Interviewer: The target is an IS200/IS605 family transposase: MSDSVYSEINFHITWHTKSNLPLIKPEIETKLFQFLKHKIIETSEVYFHAVGGIEDHIHLAVSVPPSLLMSEWIGQLKGGSSYHINQTSNHKLLQWQRGYGIVSFGTKDLQWVINYVLN

The starting minibinder is: DDEIFDFPVESVDGLVLRIHAEDGDPDAPLKEFPLSEFVLPSSPNTSFAFFDDDDADPILLVRYDPATGTLRVRKKNFDPDDKVRVELAR

In silico complex, binder last:
Amino acid sequence: MSDSVYSEINFHITWHTKSNLPLIKPEIETKLFQFLKHKIIETSEVYFHAVGGIEDHIHLAVSVPPSLLMSEWIGQLKGGSSYHINQTSNHKLLQWQRGYGIVSFGTKDLQWVINYVLN
Amino acid sequence: DDEIFDFPVESVDGLVLRIHAEDGDPDAPLKEFPLSEFVLPSSPNTSFAFFDDDDADPILLVRYDPATGTLRVRKKNFDPDDKVRVELAR
């Protein structure tokens, strides 16, 4: 067991609804954010800081371990969230655009990024 | 193998970055990025990285430097035989 590796990896992550359509209406927004928060908190060594957004995109602030496969993990969040939202409807209420964006930030900026995400 | 595009802009508010096929319909871009919806860093060594869902490497790196009013777009990992145009629109 190695005990000499230390890392702080903080990401601001964003992705958009399909065609930037305003799909994240108030009636699904709470369910969407709760699903994402719950899913992130369940992930080993990942720390949830904030989720936010408006009708056509979301923002996440998280801290992650260096071993996390980011593209796979984000795919699970995107796919899981749209599936969760759409289960109670005969049509797709929520669809995501392909791709996502990431900016890393230093821990000294954590509170600023949290405030930005929650704005 | 990276292409770099520099755009003079006062602000990213309301700006959309579009990637077109060179011979494509100008009303049907390959990719579209509403820049005000991203946190664009201005640190010298930090860029916003955009990924396709299936790729481990970023396809675009974007940085806005408000001190010089420069938006820099670096295109990465495109097939060199696929010619594209980069458009900055409002």

Designer: Every structure and binding effect discussed here is a computational prediction, not a measurement.

Interviewer: The first candidate is F50K, in the binder's fourth strand, where F50 rests against target G99 and Y100. What happens?

Designer: Predicted affinity decreases, and the binder has no reliable pose. Glycine leaves the target backbone exposed, which probably suits a flat ring better than a flexible, charged lysine.

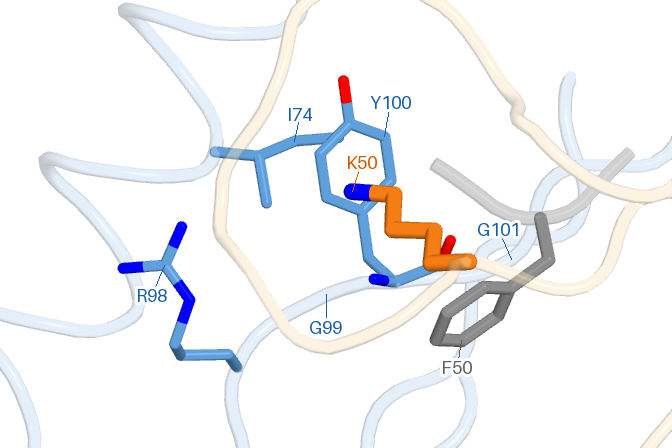
F50K near target G99 and Y100, with the old side chain gray, the new one orange and target residues blue. The close-ups each come from a single predicted structure, whose polar contacts are dashed; a bond that most other predictions lack is treated as absent in the text.

Interviewer: Binder loop residue D53 forms a salt bridge with target K78, leans on R98 and hydrogen-bonds to the G99 backbone. What about D53N?

Designer: Predicted binding is reduced, and the placement becomes uncertain. Asparagine is similar in size but neutral, suggesting the negative charge matters.

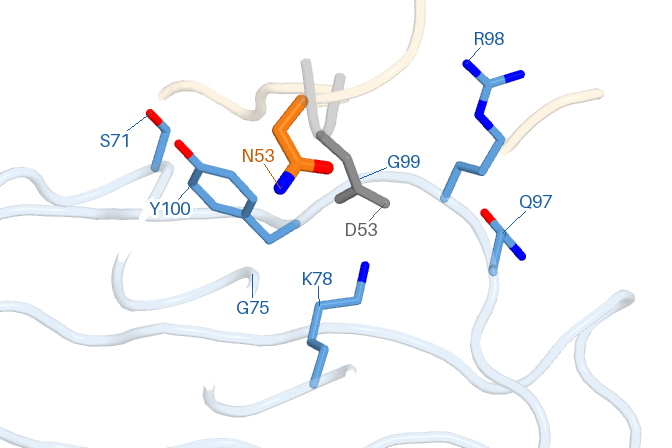
D53N with target K78, R98 and G99.

Interviewer: Back at binder F50, over target G99 and Y100, how does F50W fare?

Designer: Predicted affinity increases. Tryptophan keeps those contacts and reaches target G101, so its broader ring plausibly covers more of the strand. This becomes the best design so far, which later swaps build on until another beats it.

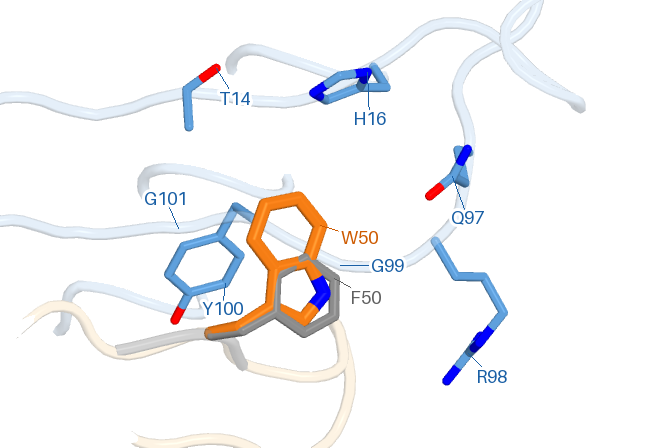
F50W with target G99, Y100 and G101.

Interviewer: D82F changes a binder loop residue with no consistent target contact. Does that matter?

Designer: It reduces predicted binding. Phenylalanine finds no lasting partner either, so the contacts don't explain the loss.

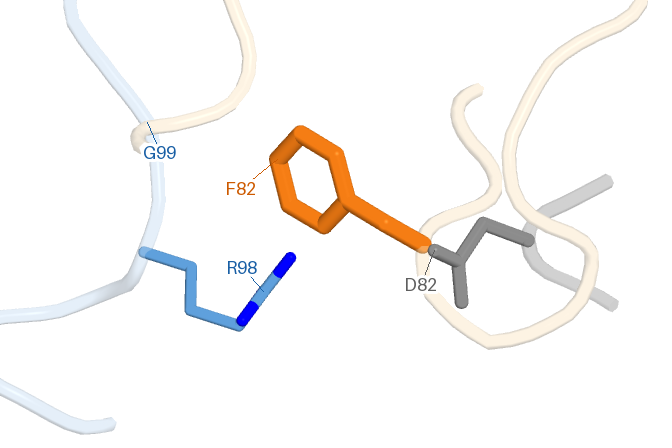
D82F with target R98 and G99.

Interviewer: E37K reverses a charge in a binder loop. E37 touches target H59 and Y116, hydrogen-bonding to the tyrosine.

Designer: Predicted affinity falls. Lysine still lies against Y116, but the hydrogen bond and the H59 contact disappear. Its amine cannot accept a hydrogen bond as glutamate can, which may be the cost.

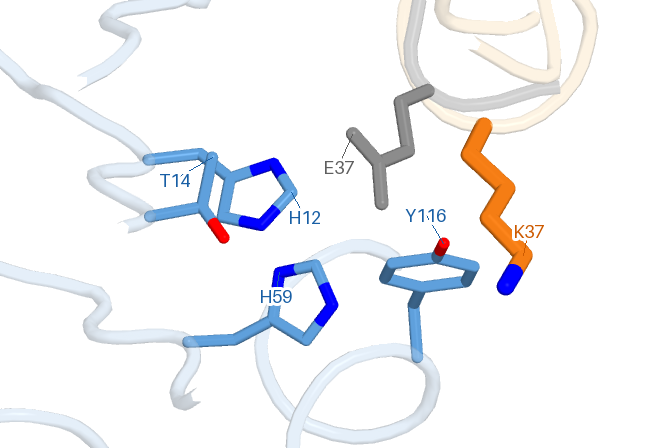
E37K with target H59 and Y116.

Interviewer: And D52Y, where the binder's loop aspartate makes a salt bridge with target R98?

Designer: Predicted binding is greatly reduced, with no dependable pose. A bulky, neutral tyrosine presumably cannot replace the charge pairing with arginine.

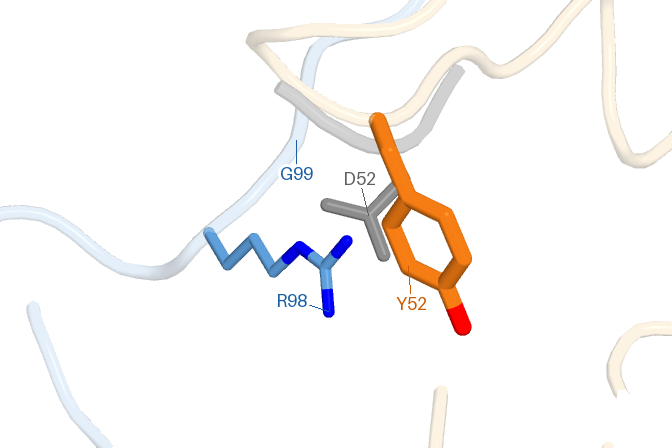
D52Y with target R98 and G99.

Interviewer: S47, in the binder's fourth strand, only grazes target I102 and V103. What does S47Y do?

Designer: It lowers predicted affinity. Tyrosine brushes those residues and S104 without settling against them. The extra bulk seems to buy no real packing, though the cause of the drop is unclear.

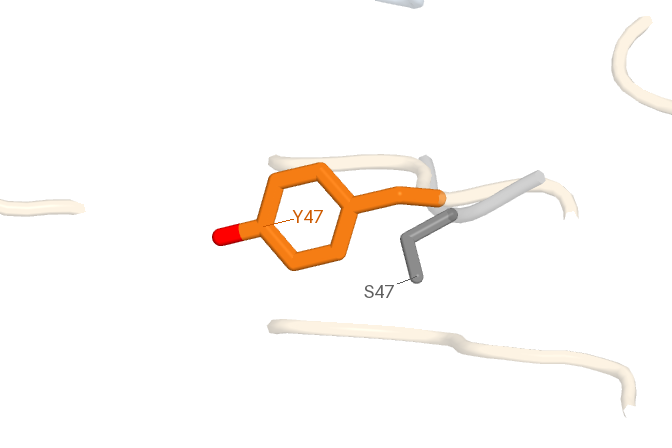
S47Y in the binder's fourth strand.

Interviewer: In the binder's third strand, L30 has no regular contact with the target. What about L30F?

Designer: Predicted binding is reduced. The residue gains a backbone hydrogen bond to target N20, which leaves the decline unexplained: a new contact need not mean a better design.

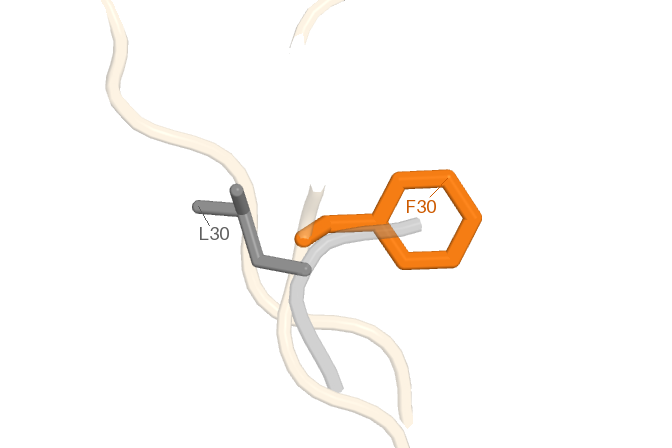
L30F in the binder's third strand.

Interviewer: Binder loop residue F38 sits against target V103 in the best design so far. How does F38W compare?

Designer: Predicted affinity decreases. Tryptophan touches only that same valine, so the larger ring may be harder to accommodate while offering nothing new.

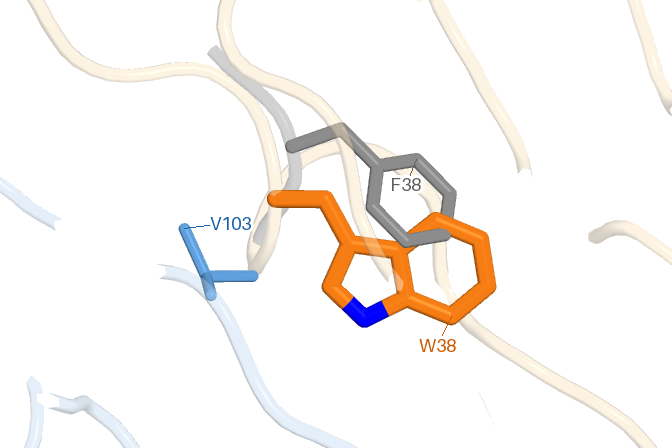
F38W with target V103.

Interviewer: And F38Y, adding a hydroxyl to that ring beside target V103?

Designer: Predicted binding is reduced here too. Tyrosine keeps V103 and also meets target T14. As with tryptophan, enlarging the side chain may crowd this spot.

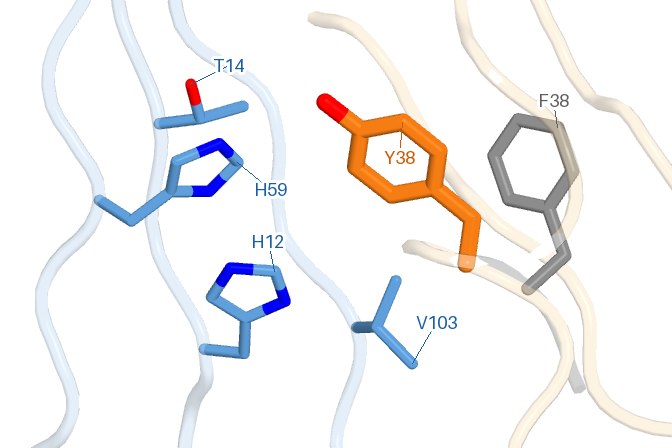
F38Y with target T14 and V103.

Interviewer: D53F returns to the binder aspartate that engages target K78, R98 and G99. What comes out?

Designer: A large decrease in predicted affinity, and no trustworthy pose. Asparagine lacks the charge; phenylalanine also gives up side-chain hydrogen bonding and adds bulk, which may explain its steeper loss.

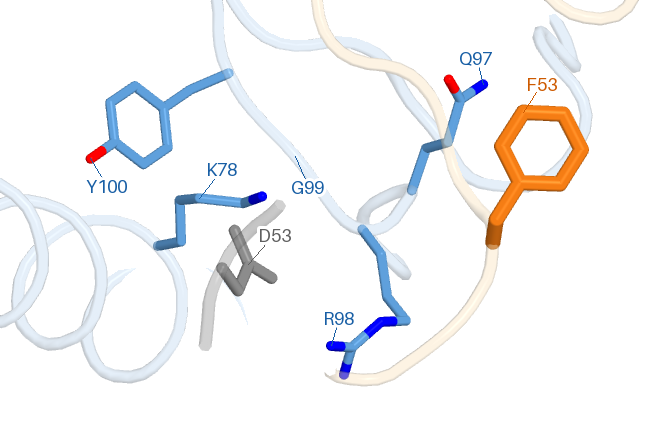
D53F with target K78, R98 and G99.

Interviewer: K31Q is in the binder's third strand, where the lysine just skims target Q97.

Designer: Predicted binding is improved. Glutamine settles against target H16, and binder A28, L30 and F33 gain contacts with target S19, Q97 and T14, respectively, although W50 loses G101. A shorter, neutral side chain apparently lets this stretch sit closer. The best design so far is now F50W/K31Q.

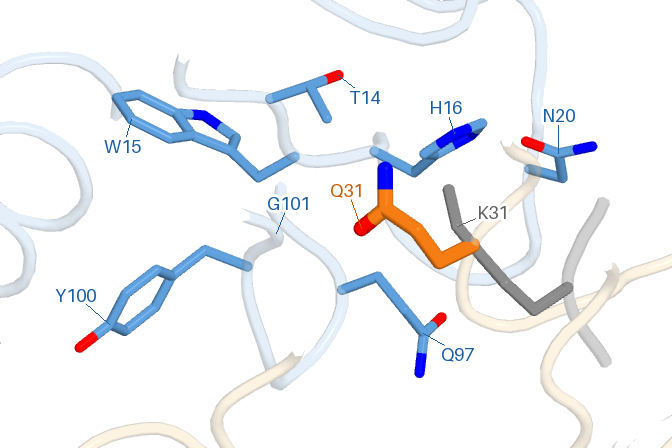
K31Q with target T14, H16 and Q97.

Interviewer: Binder loop residue S42 hydrogen-bonds to target D109 through both backbone and side chain. What about S42G?

Designer: Predicted affinity drops sharply. Glycine makes no lasting target contact, and binder A28 loses target S19. Removing the hydroxyl and making the loop more flexible probably both hurt.

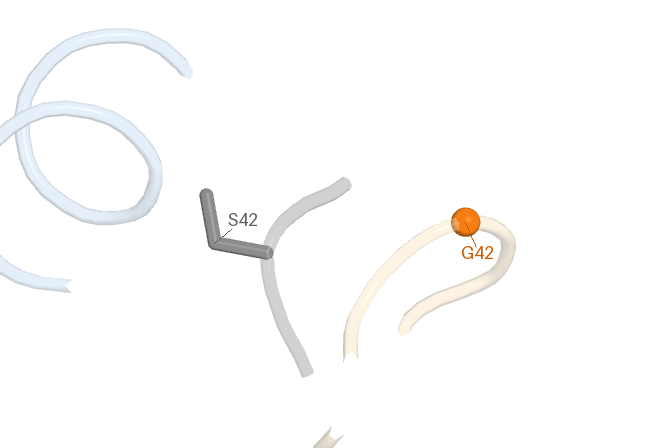
S42G in a binder loop.

Interviewer: A49, in the binder's fourth strand, shares a backbone hydrogen bond with target I102. How does A49P fare?

Designer: Predicted binding is much reduced, and the docking becomes unreliable. Proline has no backbone NH and fits strands poorly, so it likely disrupts the pairing between the proteins.

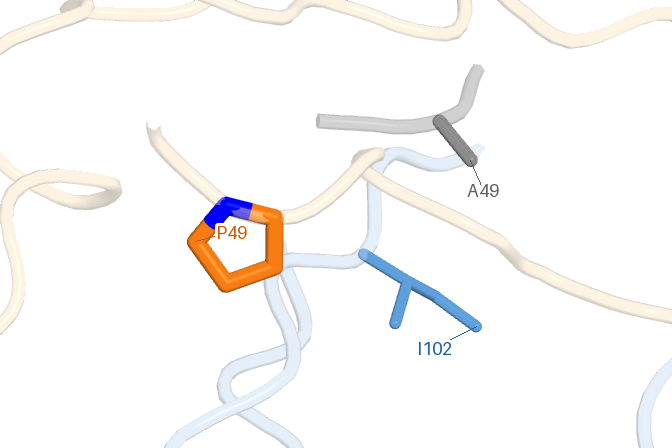
A49P with target I102.

Interviewer: What about Q31E, at the binder glutamine resting on target H16?

Designer: Predicted affinity decreases steeply, with no clear pose. Glutamate has nearly the same shape, but is charged and cannot donate a side-chain hydrogen bond. Since lysine also trails glutamine, this site seems to prefer a neutral amide.

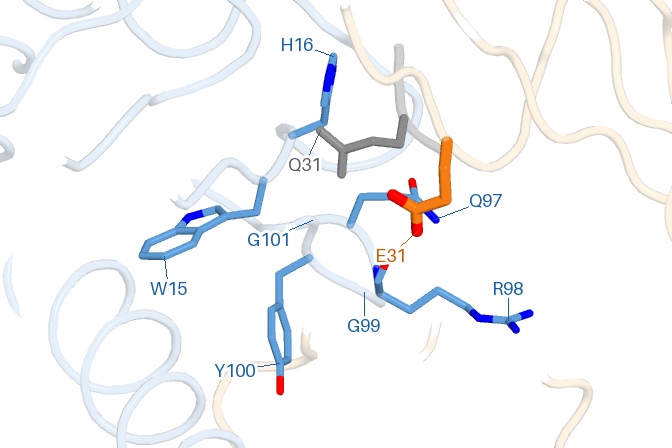
Q31E with target H16 and Q97.

Interviewer: F51, in the binder's fourth strand, lies against target Y100 and I102 and bonds backbone to backbone with Y100. What does F51L do?

Designer: It greatly reduces predicted binding and leaves the pose in doubt. Leucine can offer the same backbone bond, so the loss probably reflects the missing ring; hydrophobicity alone seems insufficient.

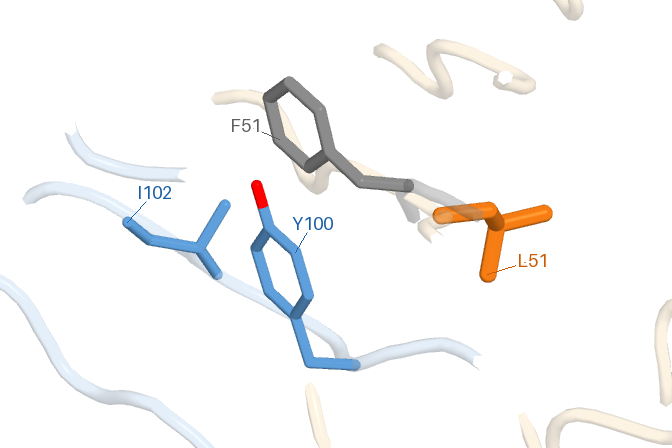
F51L with target Y100 and I102.

Interviewer: And F38L, replacing the binder ring that rests on target V103?

Designer: Predicted affinity increases greatly. Leucine itself has no persistent target contact, and binder F33 loses target T14. However, binder S43 gains hydrogen bonds to target D109 and the G106 backbone, and binder T46 now meets V103. Given the losses with tryptophan and tyrosine, a smaller residue plausibly gives the loop room to settle. This swap is kept.

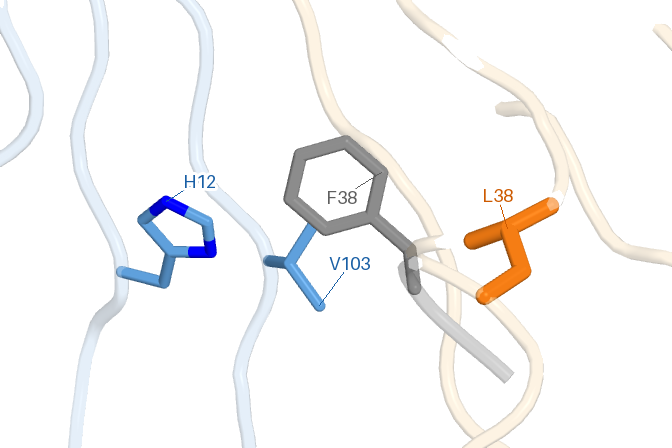
F38L with target H12 and V103.

Interviewer: Which design is best overall?

Designer: K31Q/F38L/F50W, with a confidently modelled interface and predicted binding far better than the start's. Its sequence is: DDEIFDFPVESVDGLVLRIHAEDGDPDAPLQEFPLSELVLPSSPNTSFAWFDDDDADPILLVRYDPATGTLRVRKKNFDPDDKVRVELAR

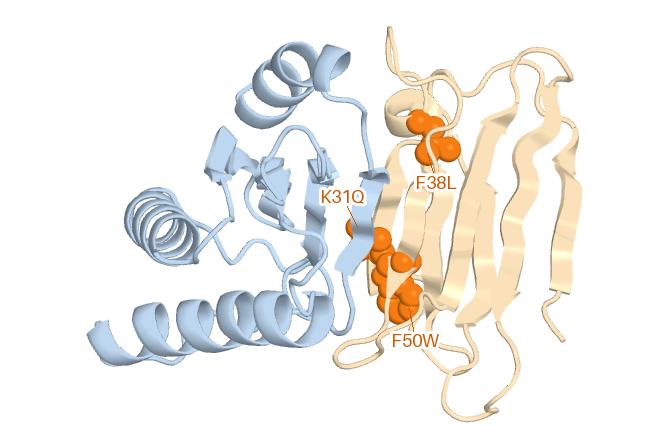
The final complex, with the target pale blue, the binder pale orange and the side chains that differ from the start as orange spheres.

Interviewer: What does this target want from a binder?

Designer: The predictions favor a strand paired with target Y100 and I102 through the backbone of binder positions 51 and 49. Aromatic side chains flank that pairing: F48 over target G101 and V103, tryptophan at 50 over G99 and Y100, and phenylalanine at 51 against Y100 and I102. Just beyond, binder aspartates at 52 and 53 complement target R98 and K78.

They also favor neutral glutamine at binder position 31, which hydrogen-bonds to target H16 in the final model, glutamate at 37 for target Y116, and serines at 42 and 43 near target D109. Binder position 38 does best with leucine, apparently by making room for its neighbors.

On the binder, the predictions argue against proline in the paired strand, glycine at 42, lysine at 37 or 50, leucine at 51, a charge at 31, and neutralizing 52 or 53. Aromatic rings at 30, 38, 47 and 82 are disfavored too: the one swap where added bulk pays is at 50, where a ring already lies against the target strand.